The target is a bacterial type II toxin-antitoxin system toxin of the RelE/ParE family.

Target sequence: MSHRVYIRPEAEQDIEDAAAWYTQQRPGLGQAFLDEVVKSFEQIAEEPRLYPIVHRDTRRALINRFPFGVFYRIEPDFIVIVAVMHGSRDPQRWKQRT

Starting minibinder: MNLYLYLQIFLLRFKVELRYYSRILKRLGANVDVEEILDRIYEKYKEEMNKIKSKEEYEEVKERAYEDVSRTMGAIVREARKKAKKKQ

All structures and binding effects described here are computed predictions, not laboratory measurements.

## Variant 1: R13K

In the binder's first helix, R13 contacts target Q31 and L34, hydrogen-bonding to Q31 and forming a salt bridge with D35. Can lysine replace it?

R13K ranks worse, and the complex cannot be placed reliably. Positive charge alone seems insufficient here.

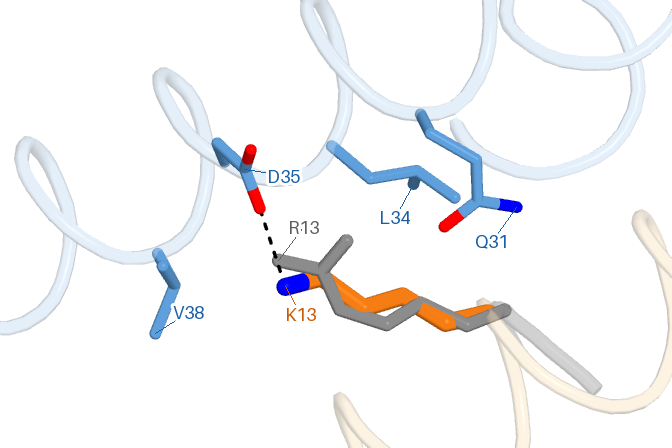
R13K (old side chain gray, new orange) beside target Q31, L34, D35 and V38 (blue). These views use one predicted model apiece and draw its polar contacts as dashes; some don't hold up in repeat predictions, and the text doesn't count them.

## Variant 2: E17Y

One turn along, binder E17 rests against target Q31. What does tyrosine do there?

The mutation is predicted to be neutral. The ring only grazes Q31, apparently adding little.

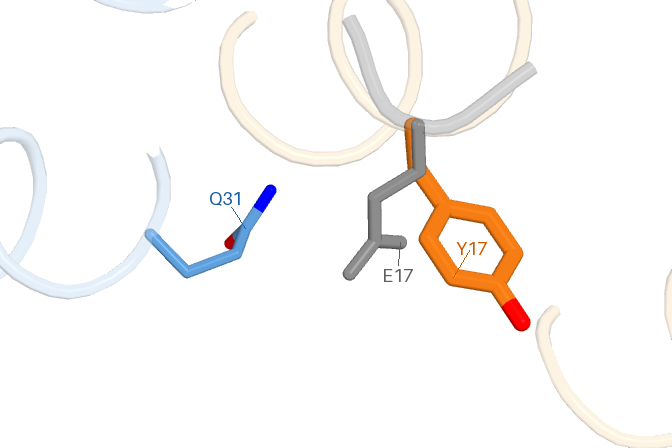
E17Y beside target Q31.

## Variant 3: I9D

Binder I9, also in helix 1, lies against target V38 and F41. How does aspartate fare?

Computed binding goes down, with no dependable binding geometry. Burying a charge against these nonpolar residues is probably costly.

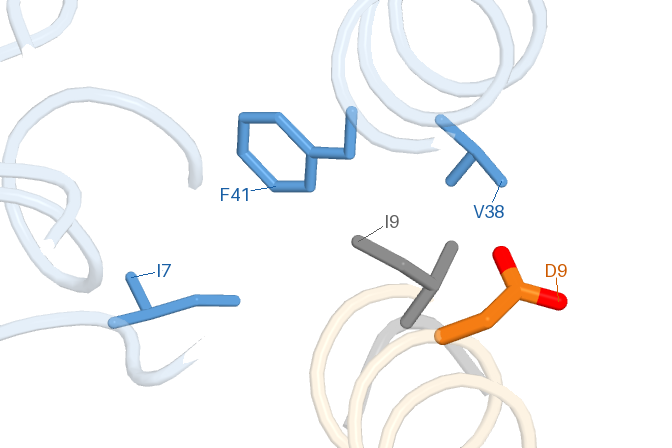
I9D with target I7, V38 and F41.

## Variant 4: I9E

What if the longer glutamate takes I9's place against target V38 and F41?

It too ranks worse and leaves the pose uncertain. Extra reach evidently does not reconcile an acid with this hydrophobic patch.

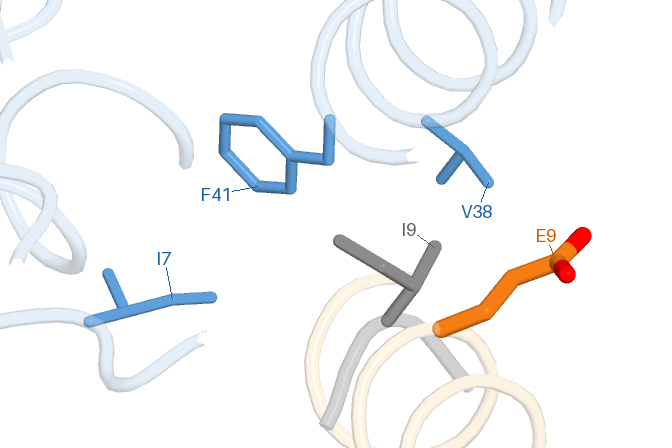
I9E with target I7, V38 and F41.

## Variant 5: E17H

How does histidine compare with binder E17, which touches target Q31?

The ranking is essentially unchanged. H17 has no lasting target contact, while binder R19 gains a salt bridge to target D17. Position 17 appears to matter little.

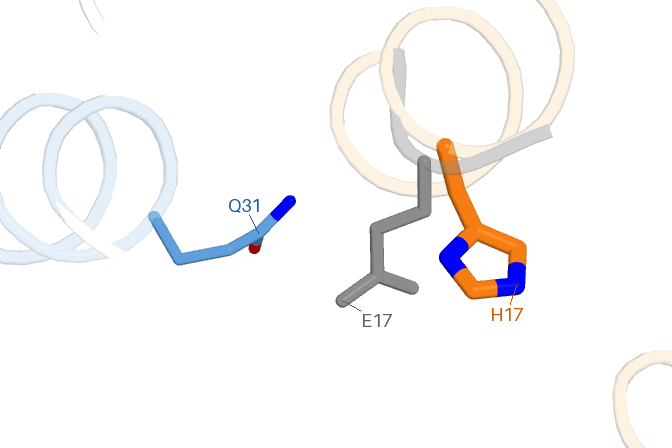
E17H near target Q31.

## Variant 6: Y4V

Near the start of helix 1, binder Y4 leans on target R4. What follows from shrinking it to valine?

Computed binding holds steady. V4 makes no consistent target contact, suggesting that the ring is dispensable.

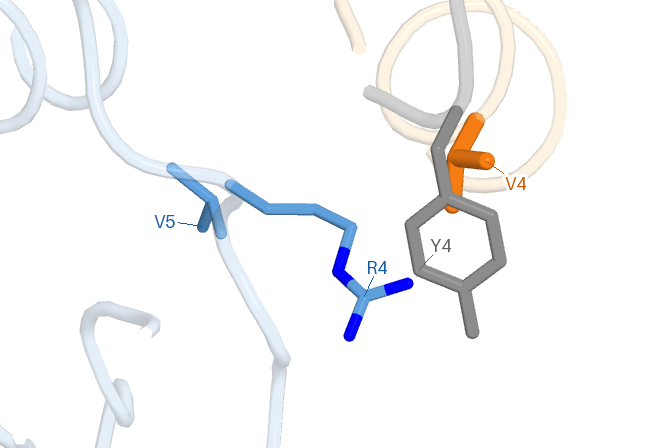
Y4V near target R4 and V5.

## Variant 7: R13Y

Tyrosine cannot reproduce binder R13's salt bridge to target D35, but could still reach Q31 and L34. How does the exchange rank?

It ranks far better and becomes the baseline. Y13 only brushes Q31 and L34, but other contacts shift: binder Y6 gains target E42, V16 gains T23, and I9 trades F41 for L34. Binder K15 loses its salt bridge to target E16, and E17 leaves Q31. The ring may let the helix seat better, since its own contacts hardly explain the gain.

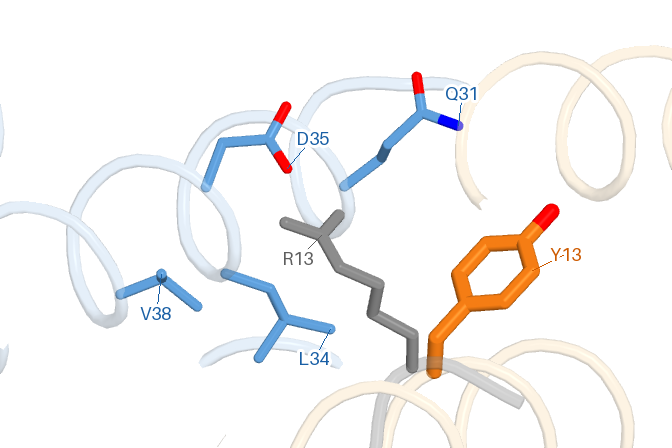
R13Y with target Q31, L34, D35 and V38.

## Variant 8: L12I

Midway along helix 1, binder L12 nestles against target E12, I15 and E16. Does its isomer isoleucine behave differently?

L12I is predicted to strengthen binding and joins R13Y in the baseline. Its partners are unchanged, so the contacts offer no explanation; branching nearer the backbone may simply fit better.

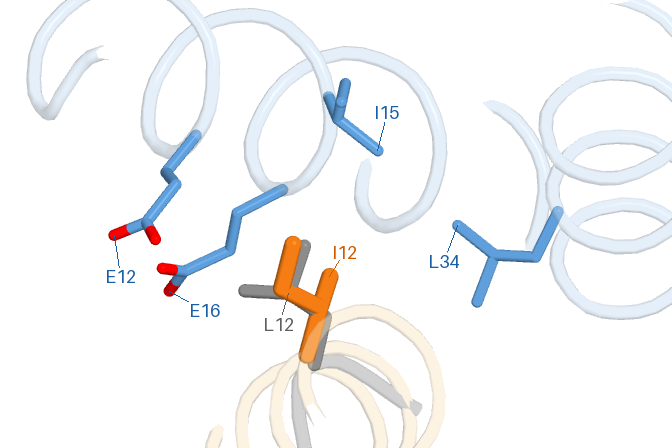
L12I among target E12, I15, E16 and L34.

## Variant 9: K62Y

From the binder's third helix, K62 forms a salt bridge with target D35. What does tyrosine do in its place?

Computed binding drops sharply. Y62 hydrogen-bonds to target Q31 instead, and binder Y6, I9 and V16 lose touch with target V38, L34 and A20, respectively. New bonds from binder Y13 to target D35 and from K15 to E16 apparently cannot offset the lost charge pair and packing.

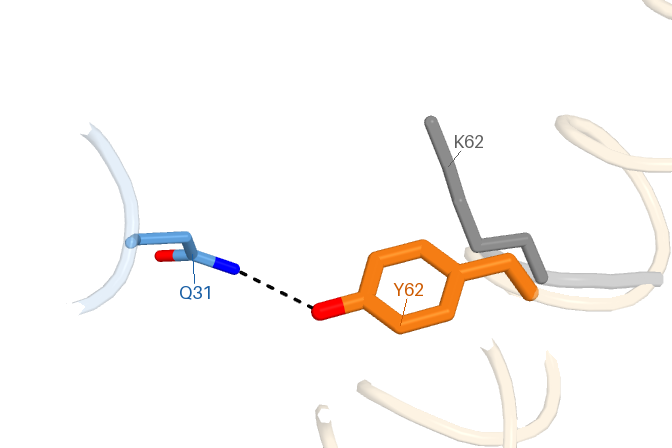
K62Y near target Q31, with the old binder overlaid on the new pose.

## Variant 10: K15Y

Back in helix 1, binder K15 lies alongside target E16. How does tyrosine compare?

K15Y ranks far worse. Tyrosine still touches E16, so the contacts leave the drop unexplained. Positive charge may matter beside this acid even without a salt bridge.

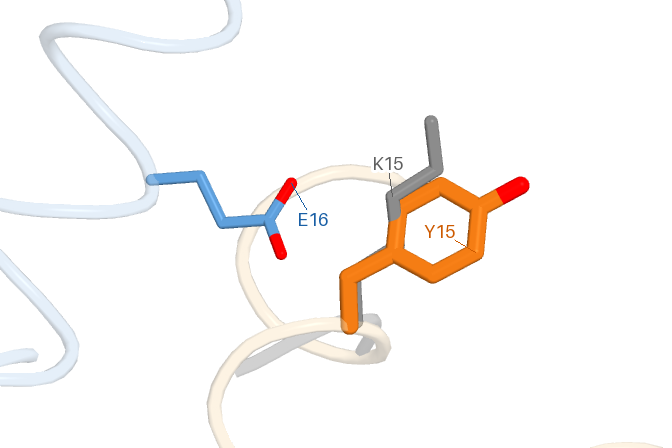
K15Y beside target E16.

## Variant 11: L5E

Binder L5 sits against target F41, early in helix 1. What is the effect of glutamate?

L5E is predicted to be neutral. E5 contacts target V5 and hydrogen-bonds to its backbone, while binder M1 meets target V5, F41 and E42. These gains may balance the loss of leucine's packing and of binder Q8's hydrogen bond to target E12.

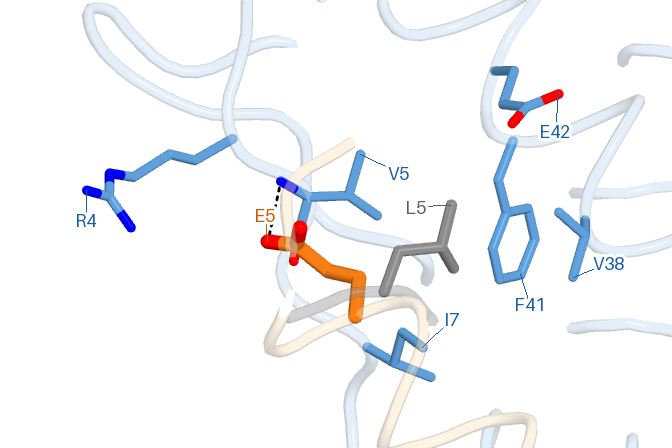
L5E with target R4, V5, I7, V38, F41 and E42.

## Variant 12: Y13V

The baseline's Y13 rests on target Q31. Can the smaller valine do the same job?

Y13V is predicted to weaken binding greatly. Valine still reaches Q31, but binder I9 loses target L34. Binder E63 moves away from the like-charged target D35, without rescuing the design. Together with the lysine result, this suggests that position 13 prefers a broad, flat side chain.

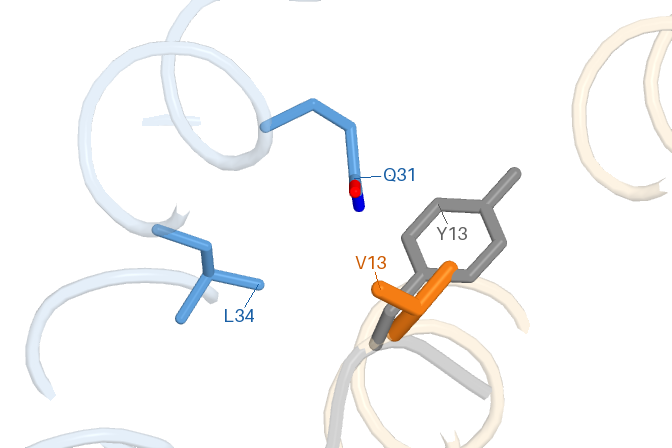
Y13V beside target Q31 and L34.

## Variant 13: K62W

What happens when tryptophan replaces binder K62, the salt-bridge partner of target D35?

The mutation is predicted to be strongly deleterious. W62 settles against target Q31, while binder I9 loses target L34 and K55 loses its packing against E42. New bonds from binder N2 to target H3's backbone and from K15 to E16 do not compensate. Both aromatics at 62 forfeit the D35 salt bridge, a plausible shared cause.

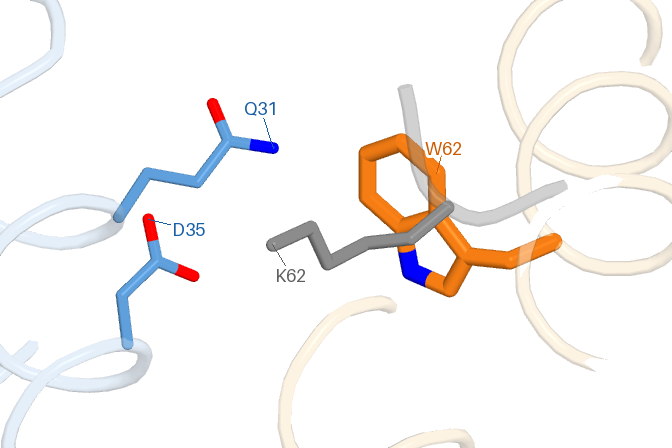
K62W with target Q31 and D35.

## Variant 14: I9F

Binder I9 now contacts target L34 and V38. How does a larger hydrophobe, phenylalanine, rank?

It ranks worse. F9 reaches target I15, V37, V38 and F41, and binder Y13 gains hydrogen bonds to target D35, but binder I12 loses target I15 and E16. The ring may be too bulky to let its neighbor sit properly.

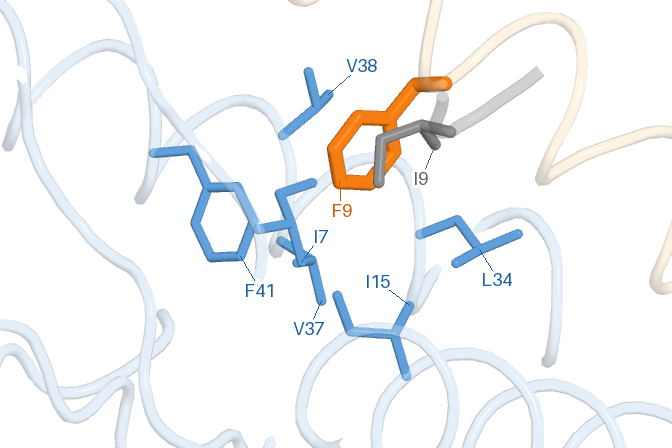
I9F among target I7, I15, L34, V37, V38 and F41.

## Variant 15: K55I

In helix 3, binder K55 lies against target E42 and forms a salt bridge with it. What changes with isoleucine?

Computed binding stays level. I55 makes only glancing contact with E42, so this salt bridge seems expendable.

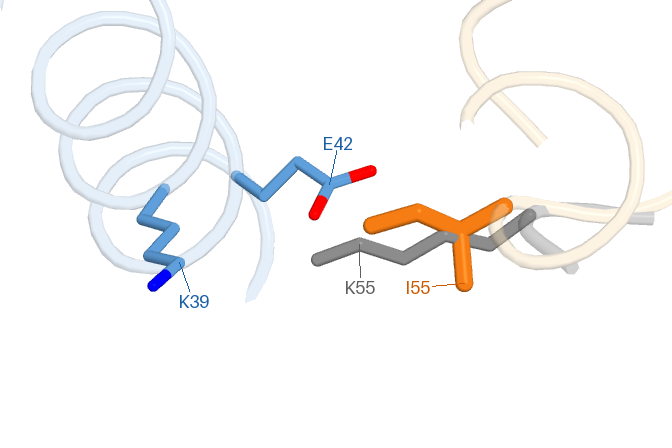
K55I near target K39 and E42.

## Variant 16: Q8R

Binder Q8, in helix 1, hydrogen-bonds to target E12. What does arginine do there?

Computed binding goes up, and Q8R enters the baseline. R8 forms a salt bridge with E12, binder Y4 hydrogen-bonds to target I7's backbone, and binder I9 gains target I15. Pairing the acid with a full positive charge probably helps.

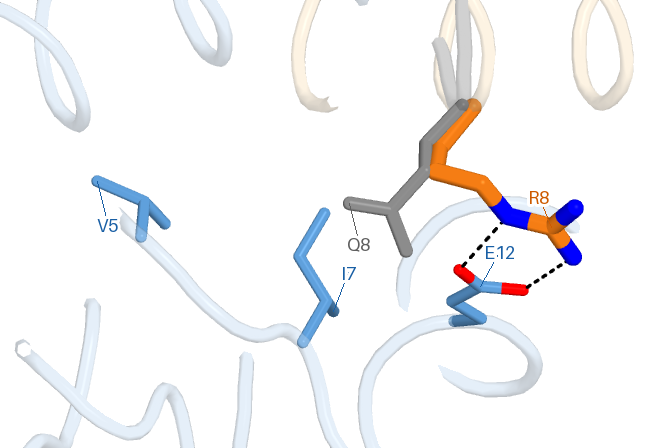
Q8R with target V5, I7 and E12.

## Variant 17: I9L

Binder I9 now touches target I15, L34 and V38. Does leucine make a difference?

I9L ranks about the same. L9 contacts target V37, V38 and F41, while binder V16 loses target T23. The patch seems to accept either medium-sized aliphatic side chain.

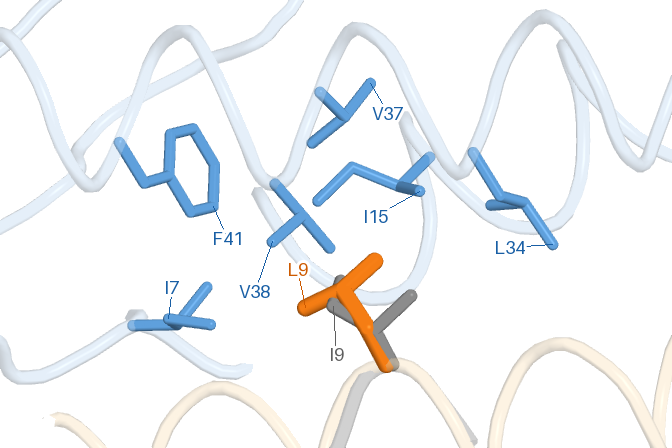
I9L among target I7, I15, L34, V37, V38 and F41.

## Variant 18: Y4E

Binder Y4 now lies against target V5 and Y6 and hydrogen-bonds to I7's backbone. How does glutamate compare?

Y4E is predicted to be neutral. E4 keeps no persistent target contact, and binder I9 and V16 lose target I15 and T23, respectively. As with valine, the ring appears optional.

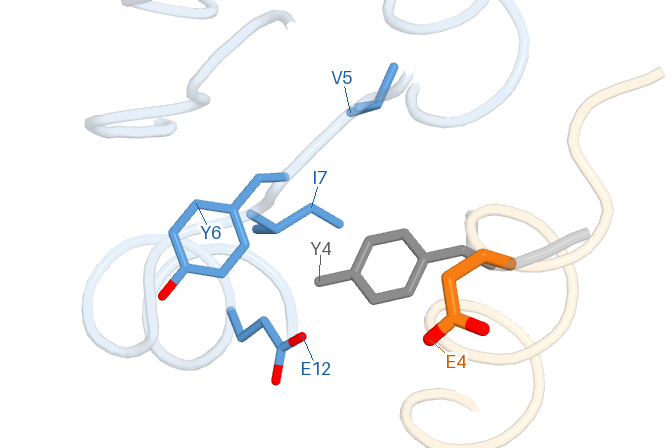
Y4E near target V5, Y6, I7 and E12.

## What the predictions favor

The best design carries R13Y, L12I and Q8R. It ranks far better than the start, and its interface is predicted with confidence.

Final sequence: MNLYLYLRIFLIYFKVELRYYSRILKRLGANVDVEEILDRIYEKYKEEMNKIKSKEEYEEVKERAYEDVSRTMGAIVREARKKAKKKQ

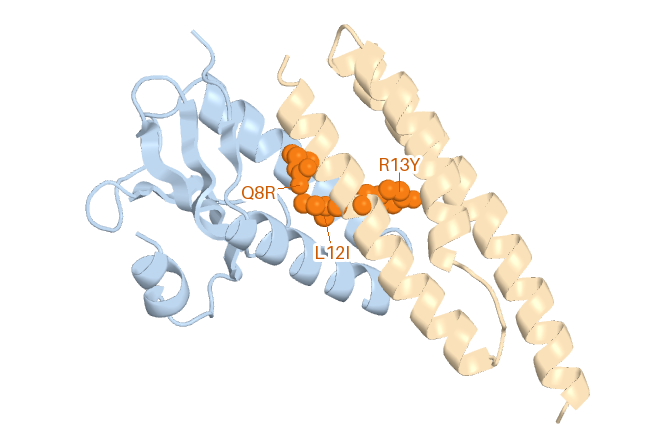
The final complex, with the target pale blue, the binder pale orange and the mutated side chains as orange spheres.

Binder helix 1 carries most of the interface. The predictions favor isoleucine or leucine at 9 against the target's hydrophobic patch around V38, isoleucine at 12 against target I15, and tyrosine at 13 beside target Q31 and L34.

Around this core, they favor positive side chains facing the target's acids: binder R8 at E12, K15 at E16 and, from helix 3, K62 at D35. Binder Y6, V16, R19, Y20 and Y66 also make contact, but their preferences are untested. Positions 4, 5, 17 and 55 tolerate the mutations tried.

The predictions argue against acids or phenylalanine at 9, lysine or valine at 13, tyrosine at 15, and tyrosine or tryptophan at 62.